User: The target is an HxlR family transcriptional regulator from Actinomycetes, and the binder is an 83-residue minibinder.

Target sequence: MLGHDHEDQVCSVARALEAVGQRWSLLIMRDLFVGVRRFDALVESLGVTRSVLTRRLAHLEEHRIIERVVYQHSPLRFEYRPTAKGQGLLPVLAGLMQWGDRHYPHPAGPPRVLLHGDCGGEVDATSVRCVACGERPEFEEVHALPGPALADPSAGHRPDVL
Starting binder sequence: GKEEFYDALYENIMVGQSALDKAAKKADDPEKYYEEFEKEAKKFLKESKEEYPEEFEEDGFDDEDLEELLDEVKEAFKEELNQ

Modelled complex:
């Protein structure tokens, strides 16, 4: 049975989903990146129960993807912020957002547009760059080869595809 | 406003973990864990009302709101115990 516990799989995406694959987790991160960082604002933005939000925040905090920051002491009030680890999700969310805008567009157009701060040009978060030559290849030119986790003779073979 | 304050109190009880942490340290079985949680949550709300009564008053946060909040955190805690 698949879909329940991705930590036992070799698949990198499945392993990442153990941290961010719960319902609402990526939407919480998206809200944090756009400045929606207080508990009450997250409840309102996501339309989730307080109980669900509490569990998702606890999970993300346990994985050190987010942290709590006190901004008021009487009573204690918190903001949630991405950690350095959590900030690494920004390009993932940007790619997902632009893929979603292409295939599942809002009738009024994209809710947000990614711009480069210096020149004001639009950012394409759905392409990749070769670190050796700097080119942006078509995905047919990108090859996935077995890495160390699949080099174990007892693991069997997997297709060499993305 | 009132809902923002409600959410702040909820967060202090359930996420700030003072009631949960204190109950876990005092309880030696699951039934005592629930009883200690309710005791600590009530204590937190009572102390909060005594320490900053103006926030309760400005937002119109009355005893019915306190009872509703207490019931909600108790129910959320029961859900945690059943997992």
């Amino acid at each position: 049975m698949l879909g329940h516990d991705h930590e036992d799989q070799v698949c990198s995406v499945a392993r990442a989903l153990e941290a961010v694959g719960q319902r609402w987790s990526l939407l919480i991160m998206r809200d944090l990146f756009v400045g929606v960082r207080r508990f009450d604002a997250l409840v309102e933005s996501l339309g989730v129960t307080r109980s669900v939000l509490t569990r998702r925040l606890a999970h993300l905090e346990e994985h050190r993807i987010i942290e709590r920051v006190v901004y008021q002491h009487s009573p204690l009030r918190f903001e949630y912020r991405p950690t350095a680890k959590g900030q690494g999700l920004l390009p993932v969310l940007a790619g997902l957002m632009q893929w979603g805008d292409r295939h599942y567009p809002h009738p009024a157009g994209p809710p947000r547009v990614l711009l480069h701060g210096d020149c004001g040009g639009e950012v394409d978060a759905t392409s990749v760059r070769c670190v050796a030559c700097g080119e942006r290849p078509e995905f047919e030119e990108v090859h996935a080869l077995p890495g160390p986790a699949l080099a174990d003779p007892s693991a069997g073979h997997r297709p060499d595809v993305l | 406003g009132k809902e923002e304050f409600y959410d702040a109190l909820y967060e202090n009880i359930m996420v700030g973990q003072s009631a949960l942490d204190k109950a876990a340290k005092k309880a030696d079985d699951p039934e005592k864990y629930y009883e200690e949680f309710e005791k600590e949550a009530k204590k937190f709300l009572k102390e909060s009302k005594e320490e900053y009564p103006e926030e309760f008053e400005e937002d119109g946060f009355d005893d019915e709101d306190l009872e509703e909040l207490l019931d909600e955190v108790k129910e959320a805690f029961k859900e945690e115990l059943n997992q």

The structures here are computer models, and the binding effects are predictions from scoring those modelled interfaces; nothing was measured. The first round makes one substitution in the binder's helix 1, E11V. How does it fare?

Expert: E11V is expected to be a far weaker binder, so the starting design remains the incumbent. The binder's E11 packs against the target's F39, F78 and Y80 and hydrogen-bonds to Y80. With V11, the model settles on no clear placement against the target. A likely reason is that valine's side chain cannot hydrogen-bond.

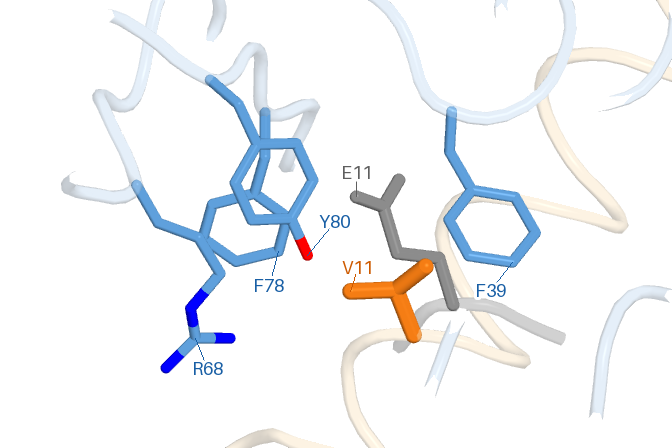
Binder substitution E11V beside target residues F39, R68, F78 and Y80, with the old side chain in gray, the new one in orange and the target in blue. These views use one predicted model apiece and draw its polar contacts as dashes; a bond that most other predictions lack is treated as absent in the text.

User: Next is Y6W, also in helix 1, which swaps one aromatic side chain for a larger one. What is predicted?

Expert: A weaker binder is expected, and the incumbent stays. Y6 lies against the target's R50, a helix residue. The modelled position of W6 is too uncertain to read. Both side chains are aromatic, so the contacts alone don't explain the drop.

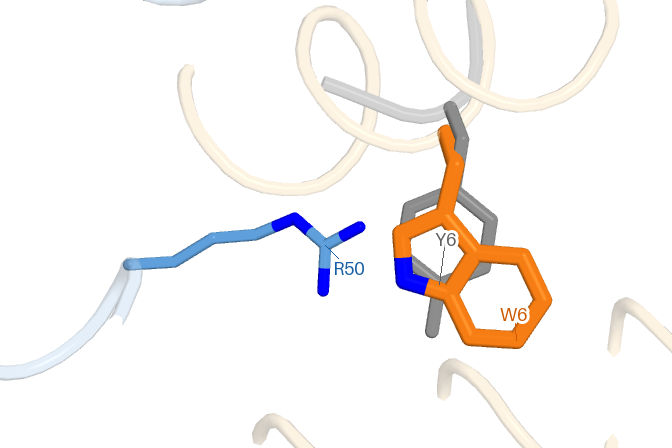
Binder substitution Y6W beside target residue R50.

User: The following round combines three substitutions: Y6D in helix 1, E55H in helix 3 and Q83E at the C-terminal end. What happens?

Expert: Together they are expected to make a far weaker binder, and the incumbent is kept. Y6 packs on the target's R50, E55 forms a salt bridge with its R77, and Q83 only grazes its R55. No dependable pose emerges for the variant. Losing the negative charge opposite R77 may hurt, but the three changes can't be separated.

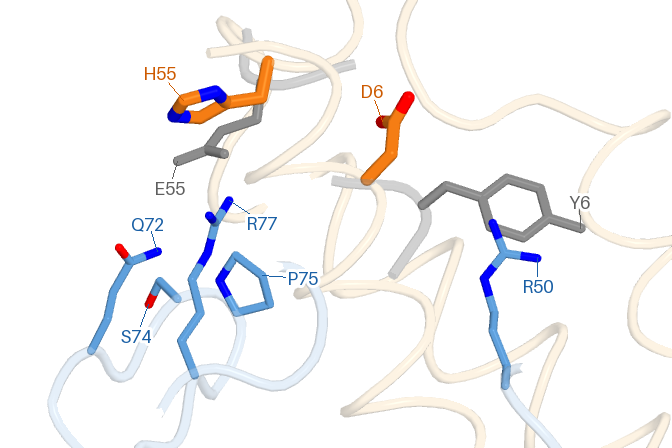
Binder substitutions Y6D and E55H, laid onto the earlier design's pose, near target residues R50, Q72, S74, P75 and R77.

User: Back to position 11, this time with E11M, a longer hydrophobic side chain than valine. Does the length help?

Expert: No: E11M is expected to be a far weaker binder, and the incumbent is unchanged. E11 had packed on the target's F39, F78 and Y80 while hydrogen-bonding to Y80, and the model can't place M11 with confidence. Like valine, methionine lacks glutamate's charge and its ability to make that hydrogen bond, which probably matters here.

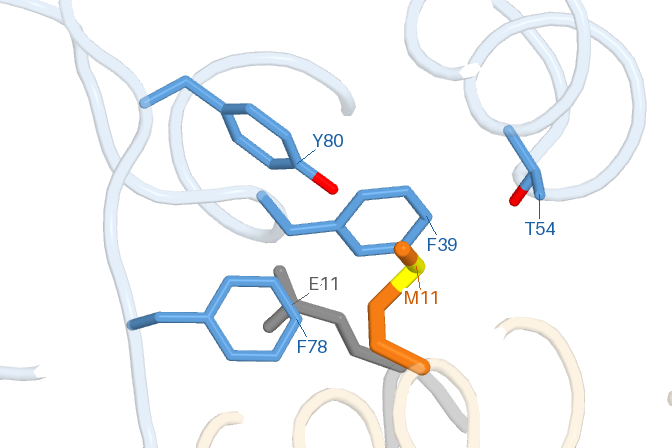
Binder substitution E11M beside target residues F39, T54, F78 and Y80.

User: Now A8D in helix 1, E55A in helix 3 and E80R in helix 4 are made together. How do they do?

Expert: The trio is expected to be a weaker binder, so it is not carried forward. A8 packs on the target's R77, and D8 keeps that contact and adds a salt bridge. Meanwhile A55 gives up E55's own salt bridge with R77, and R80 loses E80's slight touch on R55. One acid near R77 seems to replace another, perhaps with little net gain, though no single change can be blamed.

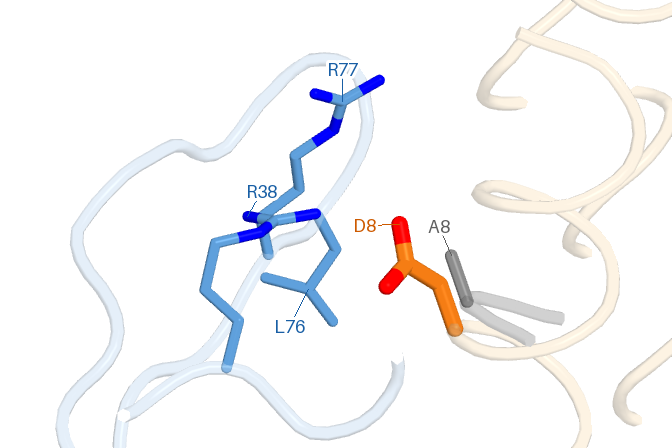
Binder substitution A8D beside target residues R38, L76 and R77.

User: E4K reverses a charge near the start of helix 1. What does the model expect?

Expert: A far weaker binder is expected, and the incumbent stands. E4 has mixed surroundings: it makes a salt bridge with the target's R77 but also sits near D40, which carries the same negative charge. K4 has no reliable modelled pose. Lysine might suit D40, but it would repel R77, and that loss may dominate.

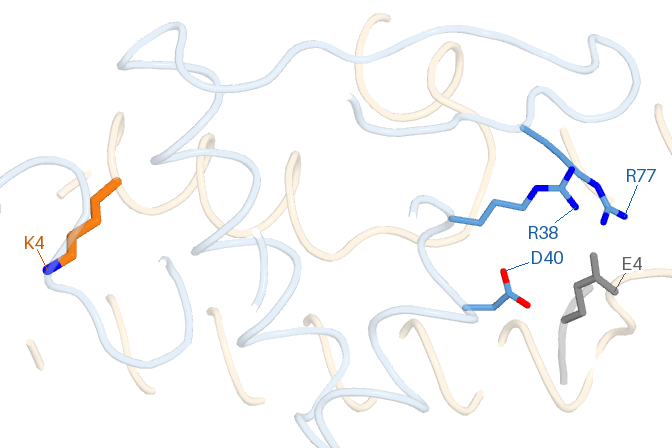
Binder substitution E4K, laid onto the earlier design's pose, near target residues R38, D40 and R77.

User: The next round joins Y6K and D7M in helix 1 with Y52S in a loop. What is the result?

Expert: This combination, too, is expected to bind far more weakly, so it is dropped. Y6 packs on the target's R50. D7 packs on D40 and forms a salt bridge with R50, while Y52 covers S74 and P75. The replacements have no trustworthy placement. K6 would bring positive charge towards R50, a plausible cost, but the effects remain entangled.

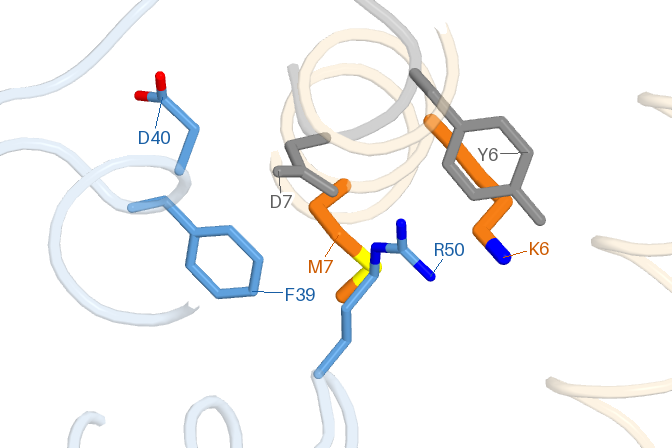
Binder substitutions Y6K and D7M, laid onto the earlier design's pose, near target residues F39, D40 and R50.

User: What about F5N in helix 1, E55D in helix 3 and A76W in helix 4, made together?

Expert: They are expected to give a far weaker binder, and the incumbent holds. F5 packs on the target's P75, E55 pairs with R77, and A76 lightly touches S51. The model finds no firm pose for the new side chains. Asparagine is a poorer hydrophobic partner for proline than phenylalanine, which could contribute, as could either of the other changes.

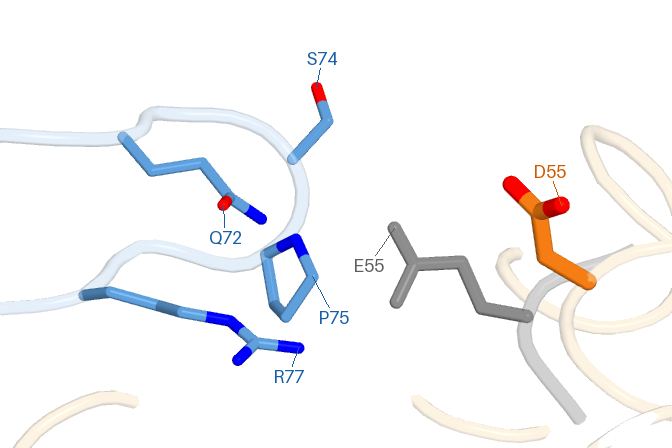
Binder substitution E55D, laid onto the earlier design's pose, near target residues Q72, S74, P75 and R77.

User: Then comes D7S alone, a small polar side chain in place of a charged one.

Expert: D7S is expected to be a stronger binder, and it becomes the incumbent. D7 had packed on the target's D40 and formed a salt bridge with R50. S7 still packs on D40 and now hydrogen-bonds to R50. Removing a negative charge beside the acidic D40 may outweigh the lost salt bridge.

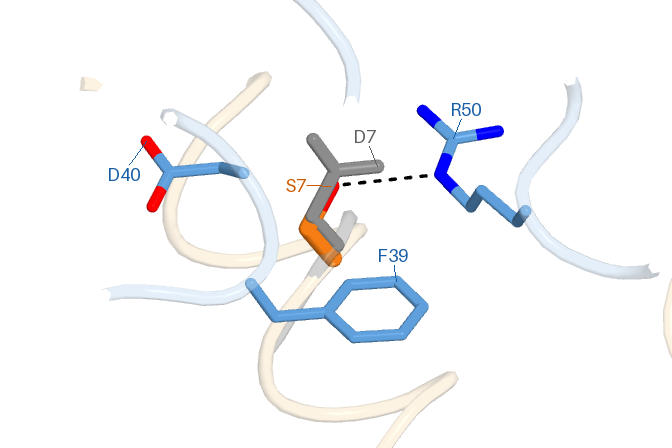
Binder substitution D7S beside target residues F39, D40 and R50.

User: On that design, F5M and L9Q in helix 1 are combined with Q83M near the C-terminus. How does it compare?

Expert: It is expected to be a far weaker binder, leaving the D7S design as the incumbent. F5 packs on the target's P75 and Q83 on its R55, whereas L9 has no steady target contact. None of the new side chains is placed convincingly. The contacts don't show which substitution is responsible.

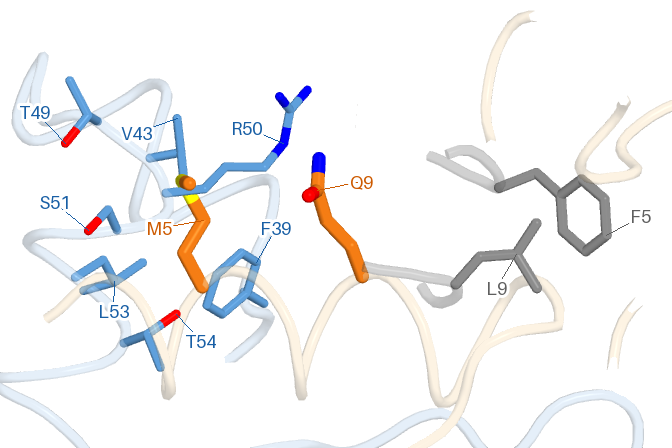
Binder substitutions F5M and L9Q, laid onto the earlier design's pose, near target residues F39, V43, T49, R50, S51, L53 and T54.

User: S7K puts a long, positively charged side chain at position 7. What is predicted?

Expert: S7K is expected to be a far weaker binder, and S7 is retained. The serine packs on the target's D40 and hydrogen-bonds to R50, while K7 gets no settled pose. Lysine's positive charge could attract D40 but would repel R50, so charge conflict is a reasonable inference.

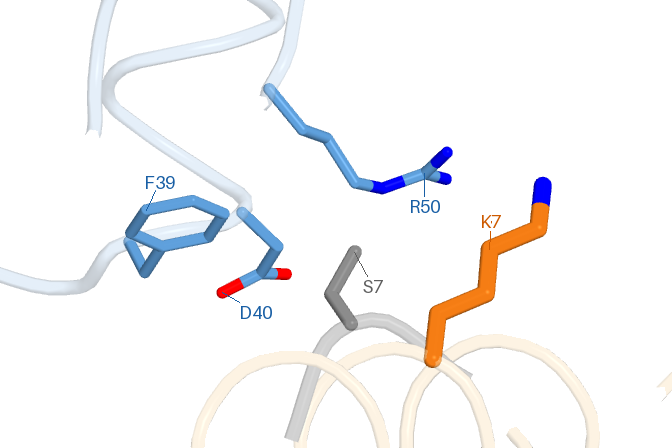
Binder substitution S7K, laid onto the earlier design's pose, near target residues F39, D40 and R50.

User: Three helix 1 substitutions follow: F5L, E11V and M14E. Does valine fare differently at position 11 in this company?

Expert: It does not; the set is expected to be a far weaker binder, and the incumbent remains. F5 packs on the target's P75, M14 just reaches T54, and E11 contacts F39, F78 and Y80, with its hydrogen bond to Y80. The variant's contacts can't be read with confidence. E11V alone had a similar predicted outcome on the starting design, so it may account for much of this one, but F5L and M14E are not isolated.

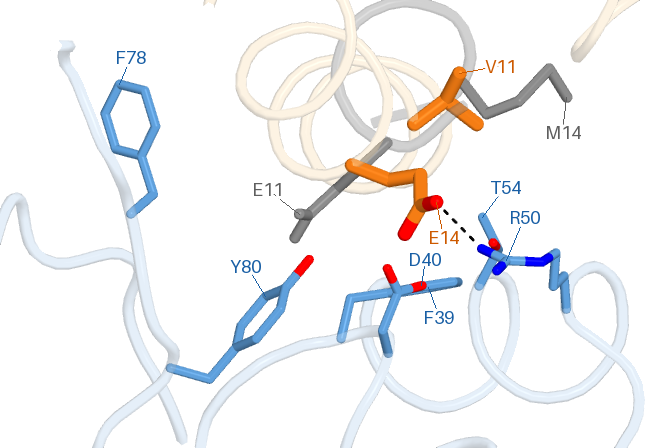
Binder substitutions E11V and M14E beside target residues F39, D40, R50, T54, F78 and Y80.

User: Next, N12M and V15Y in helix 1 are paired with E79Y in helix 4. What changes?

Expert: A weaker binder is expected, so none of the three is kept. M12 still packs on the target's L76 but loses N12's hydrogen bond to that residue's backbone. Y15 keeps R68 and gains F78, yet gives up T54 and the hydrogen bond V15's backbone makes to R68. Y79 packs on R55 instead of hydrogen-bonding to S51, and F5 loses P75. Fewer polar links may explain the decline, with the shares unknown.

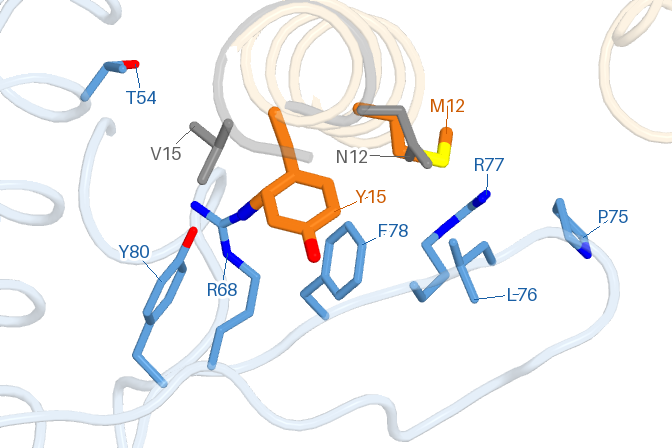
Binder substitutions N12M and V15Y beside target residues T54, R68, P75, L76, R77, F78 and Y80.

User: The following round makes A8M and Y10F in helix 1 and F61L in a loop. Where does that land?

Expert: The triple variant is expected to be a far stronger binder and becomes the incumbent. M8 keeps A8's packing on the target's R77 and adds P75. F10 packs on F39 and R50, as Y10 did, and position 61 has no steady target contact before or after. Elsewhere, M14 packs on T54, V15 on F78 and A76 on S51, though F5 loses P75. Methionine's larger hydrophobic side chain may help at position 8, but no substitution can claim the gain alone.

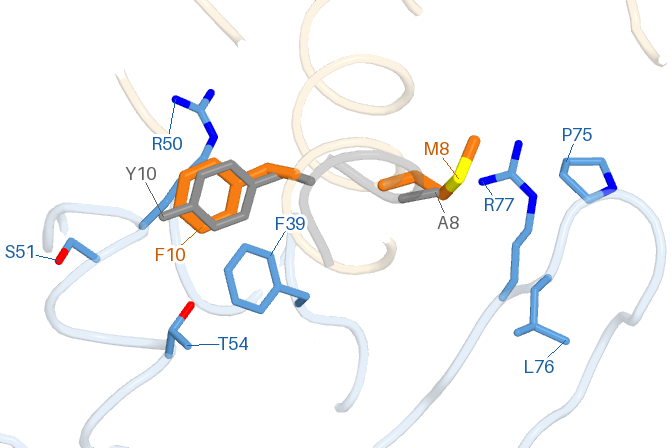
Binder substitutions A8M and Y10F beside target residues F39, R50, S51, T54, P75, L76 and R77.

User: On the new incumbent, E35K in helix 2, E55L in helix 3 and E80M in helix 4 are made together. What is expected?

Expert: A far weaker binder, so the incumbent stays. E35 has no steady target contact, E55 now packs on the target's P75, and E80 packs on its R55. The replacements' positions are unclear in the model. E80M removes a negative charge near R55, a possible cost, but the three effects can't be divided.

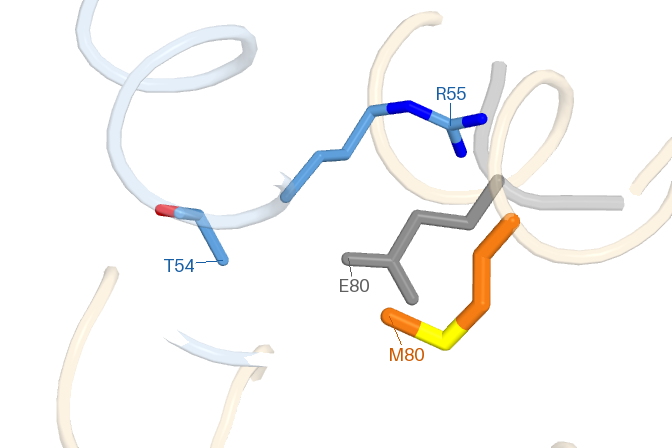
Binder substitution E80M beside target residues T54 and R55.

User: E3D, E4D and E55A come next. The first two keep their charge but shorten the side chain. Is that tolerated?

Expert: Not in this combination, which is expected to be a far weaker binder; the incumbent is kept. E3's salt bridge with the target's R50 fades to a slight touch in D3. D4 loses E4's salt bridge with R77 and its packing on D40, but stays near that like charge. A55 no longer reaches P75. Aspartate's shorter side chain may explain the lost pairing, though E55A clouds the verdict.

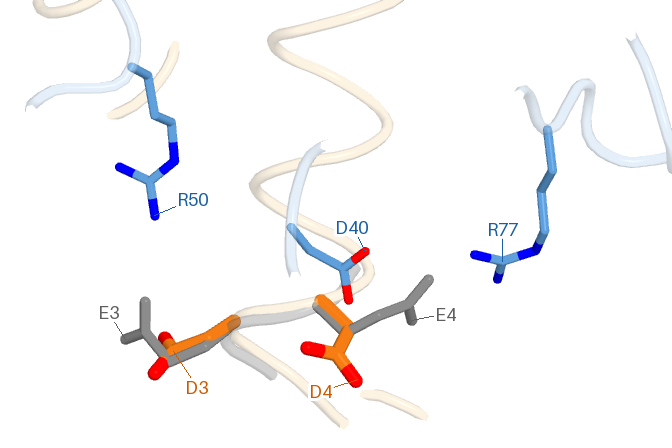
Binder substitutions E3D and E4D beside target residues D40, R50 and R77.

User: E40K reverses a charge in helix 2. Does it matter?

Expert: Hardly: E40K is expected to bind about as strongly as the incumbent, which is retained. Neither E40 nor K40 has a steady target contact, which fits the flat result. S7 gains packing on the target's F39, without a clear predicted benefit.

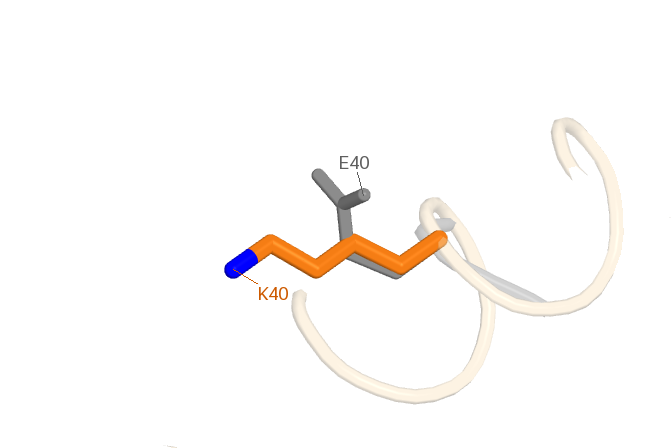
Binder substitution E40K, with no target residue close enough to be drawn.

User: Now M8Y, E11Y and V15L, all in helix 1. How do they fare?

Expert: They are expected to produce a far weaker binder, so the incumbent stands. M8 packs on the target's P75 and R77, V15 on R68 and F78, and E11 on F39, F78 and Y80 with its hydrogen bond to Y80. No clear pose replaces these contacts. Tyrosine lacks glutamate's negative charge, a possible factor at position 11, but the other two changes may matter as much.

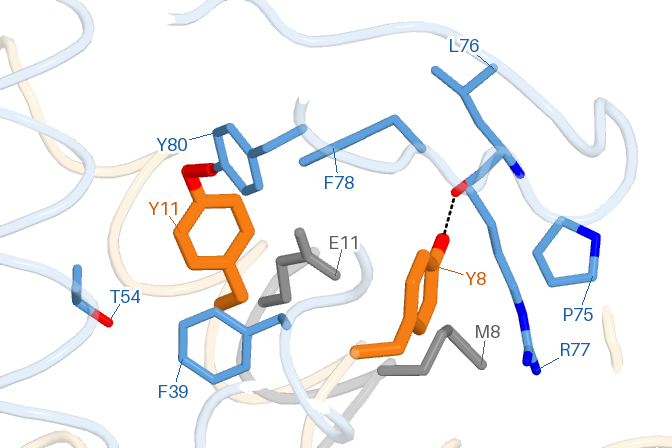
Binder substitutions E11Y, M8Y and V15L's companion view, showing positions 8 and 11 beside target residues F39, T54, P75, L76, R77, F78 and Y80.

User: Which design is best overall, and what does this target want from a binder?

Expert: The best carries D7S, A8M, Y10F and F61L, and is expected to be a far stronger binder than the starting design.

Final binder sequence: GKEEFYSMLFENIMVGQSALDKAAKKADDPEKYYEEFEKEAKKFLKESKEEYPEEFEEDGLDDEDLEELLDEVKEAFKEELNQ

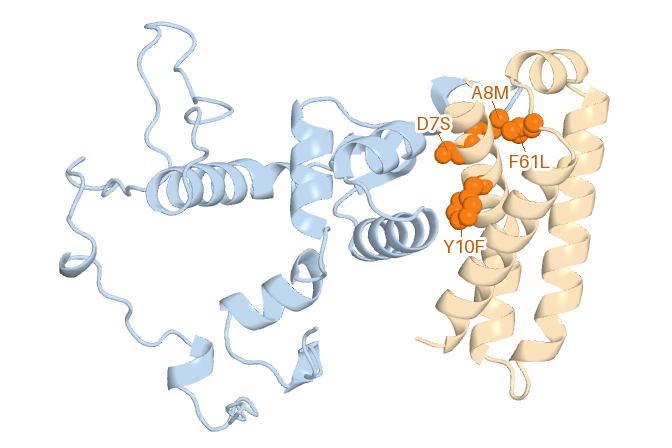
The whole final complex, with the target in pale blue, the binder in pale orange and the side chains that differ from the start as orange spheres.

Helix 1 carries most of the modelled interface, and helix 4 supports it. The predictions favor these choices:

At position 11, keep glutamate, which combines packing on the target's F39, F78 and Y80 with a hydrogen bond to Y80. Valine and methionine each fare far worse alone.

At position 4, keep the negative charge that pairs with R77; lysine alone is predicted to be very costly. Glutamate's length may matter too, but aspartate was tried only in company.

At position 7, favor a small polar side chain between D40 and R50. Serine improves on aspartate, while lysine is strongly disfavored.

At position 6, keep tyrosine against R50, since even tryptophan is predicted to be worse.

Positions 8 and 10 hold methionine and phenylalanine in the best design, but their separate contributions, and that of L61, are unknown. Evidence is also shared at positions 12, 15, 55 and 79, where every substitution tried came in a losing combination; leaving them alone is the cautious choice. Far from the target, as at position 40, a charge change may make little difference.

Above all, avoid placing positive charge near R50 and R77, or trading E11's polar contact for a purely hydrophobic one.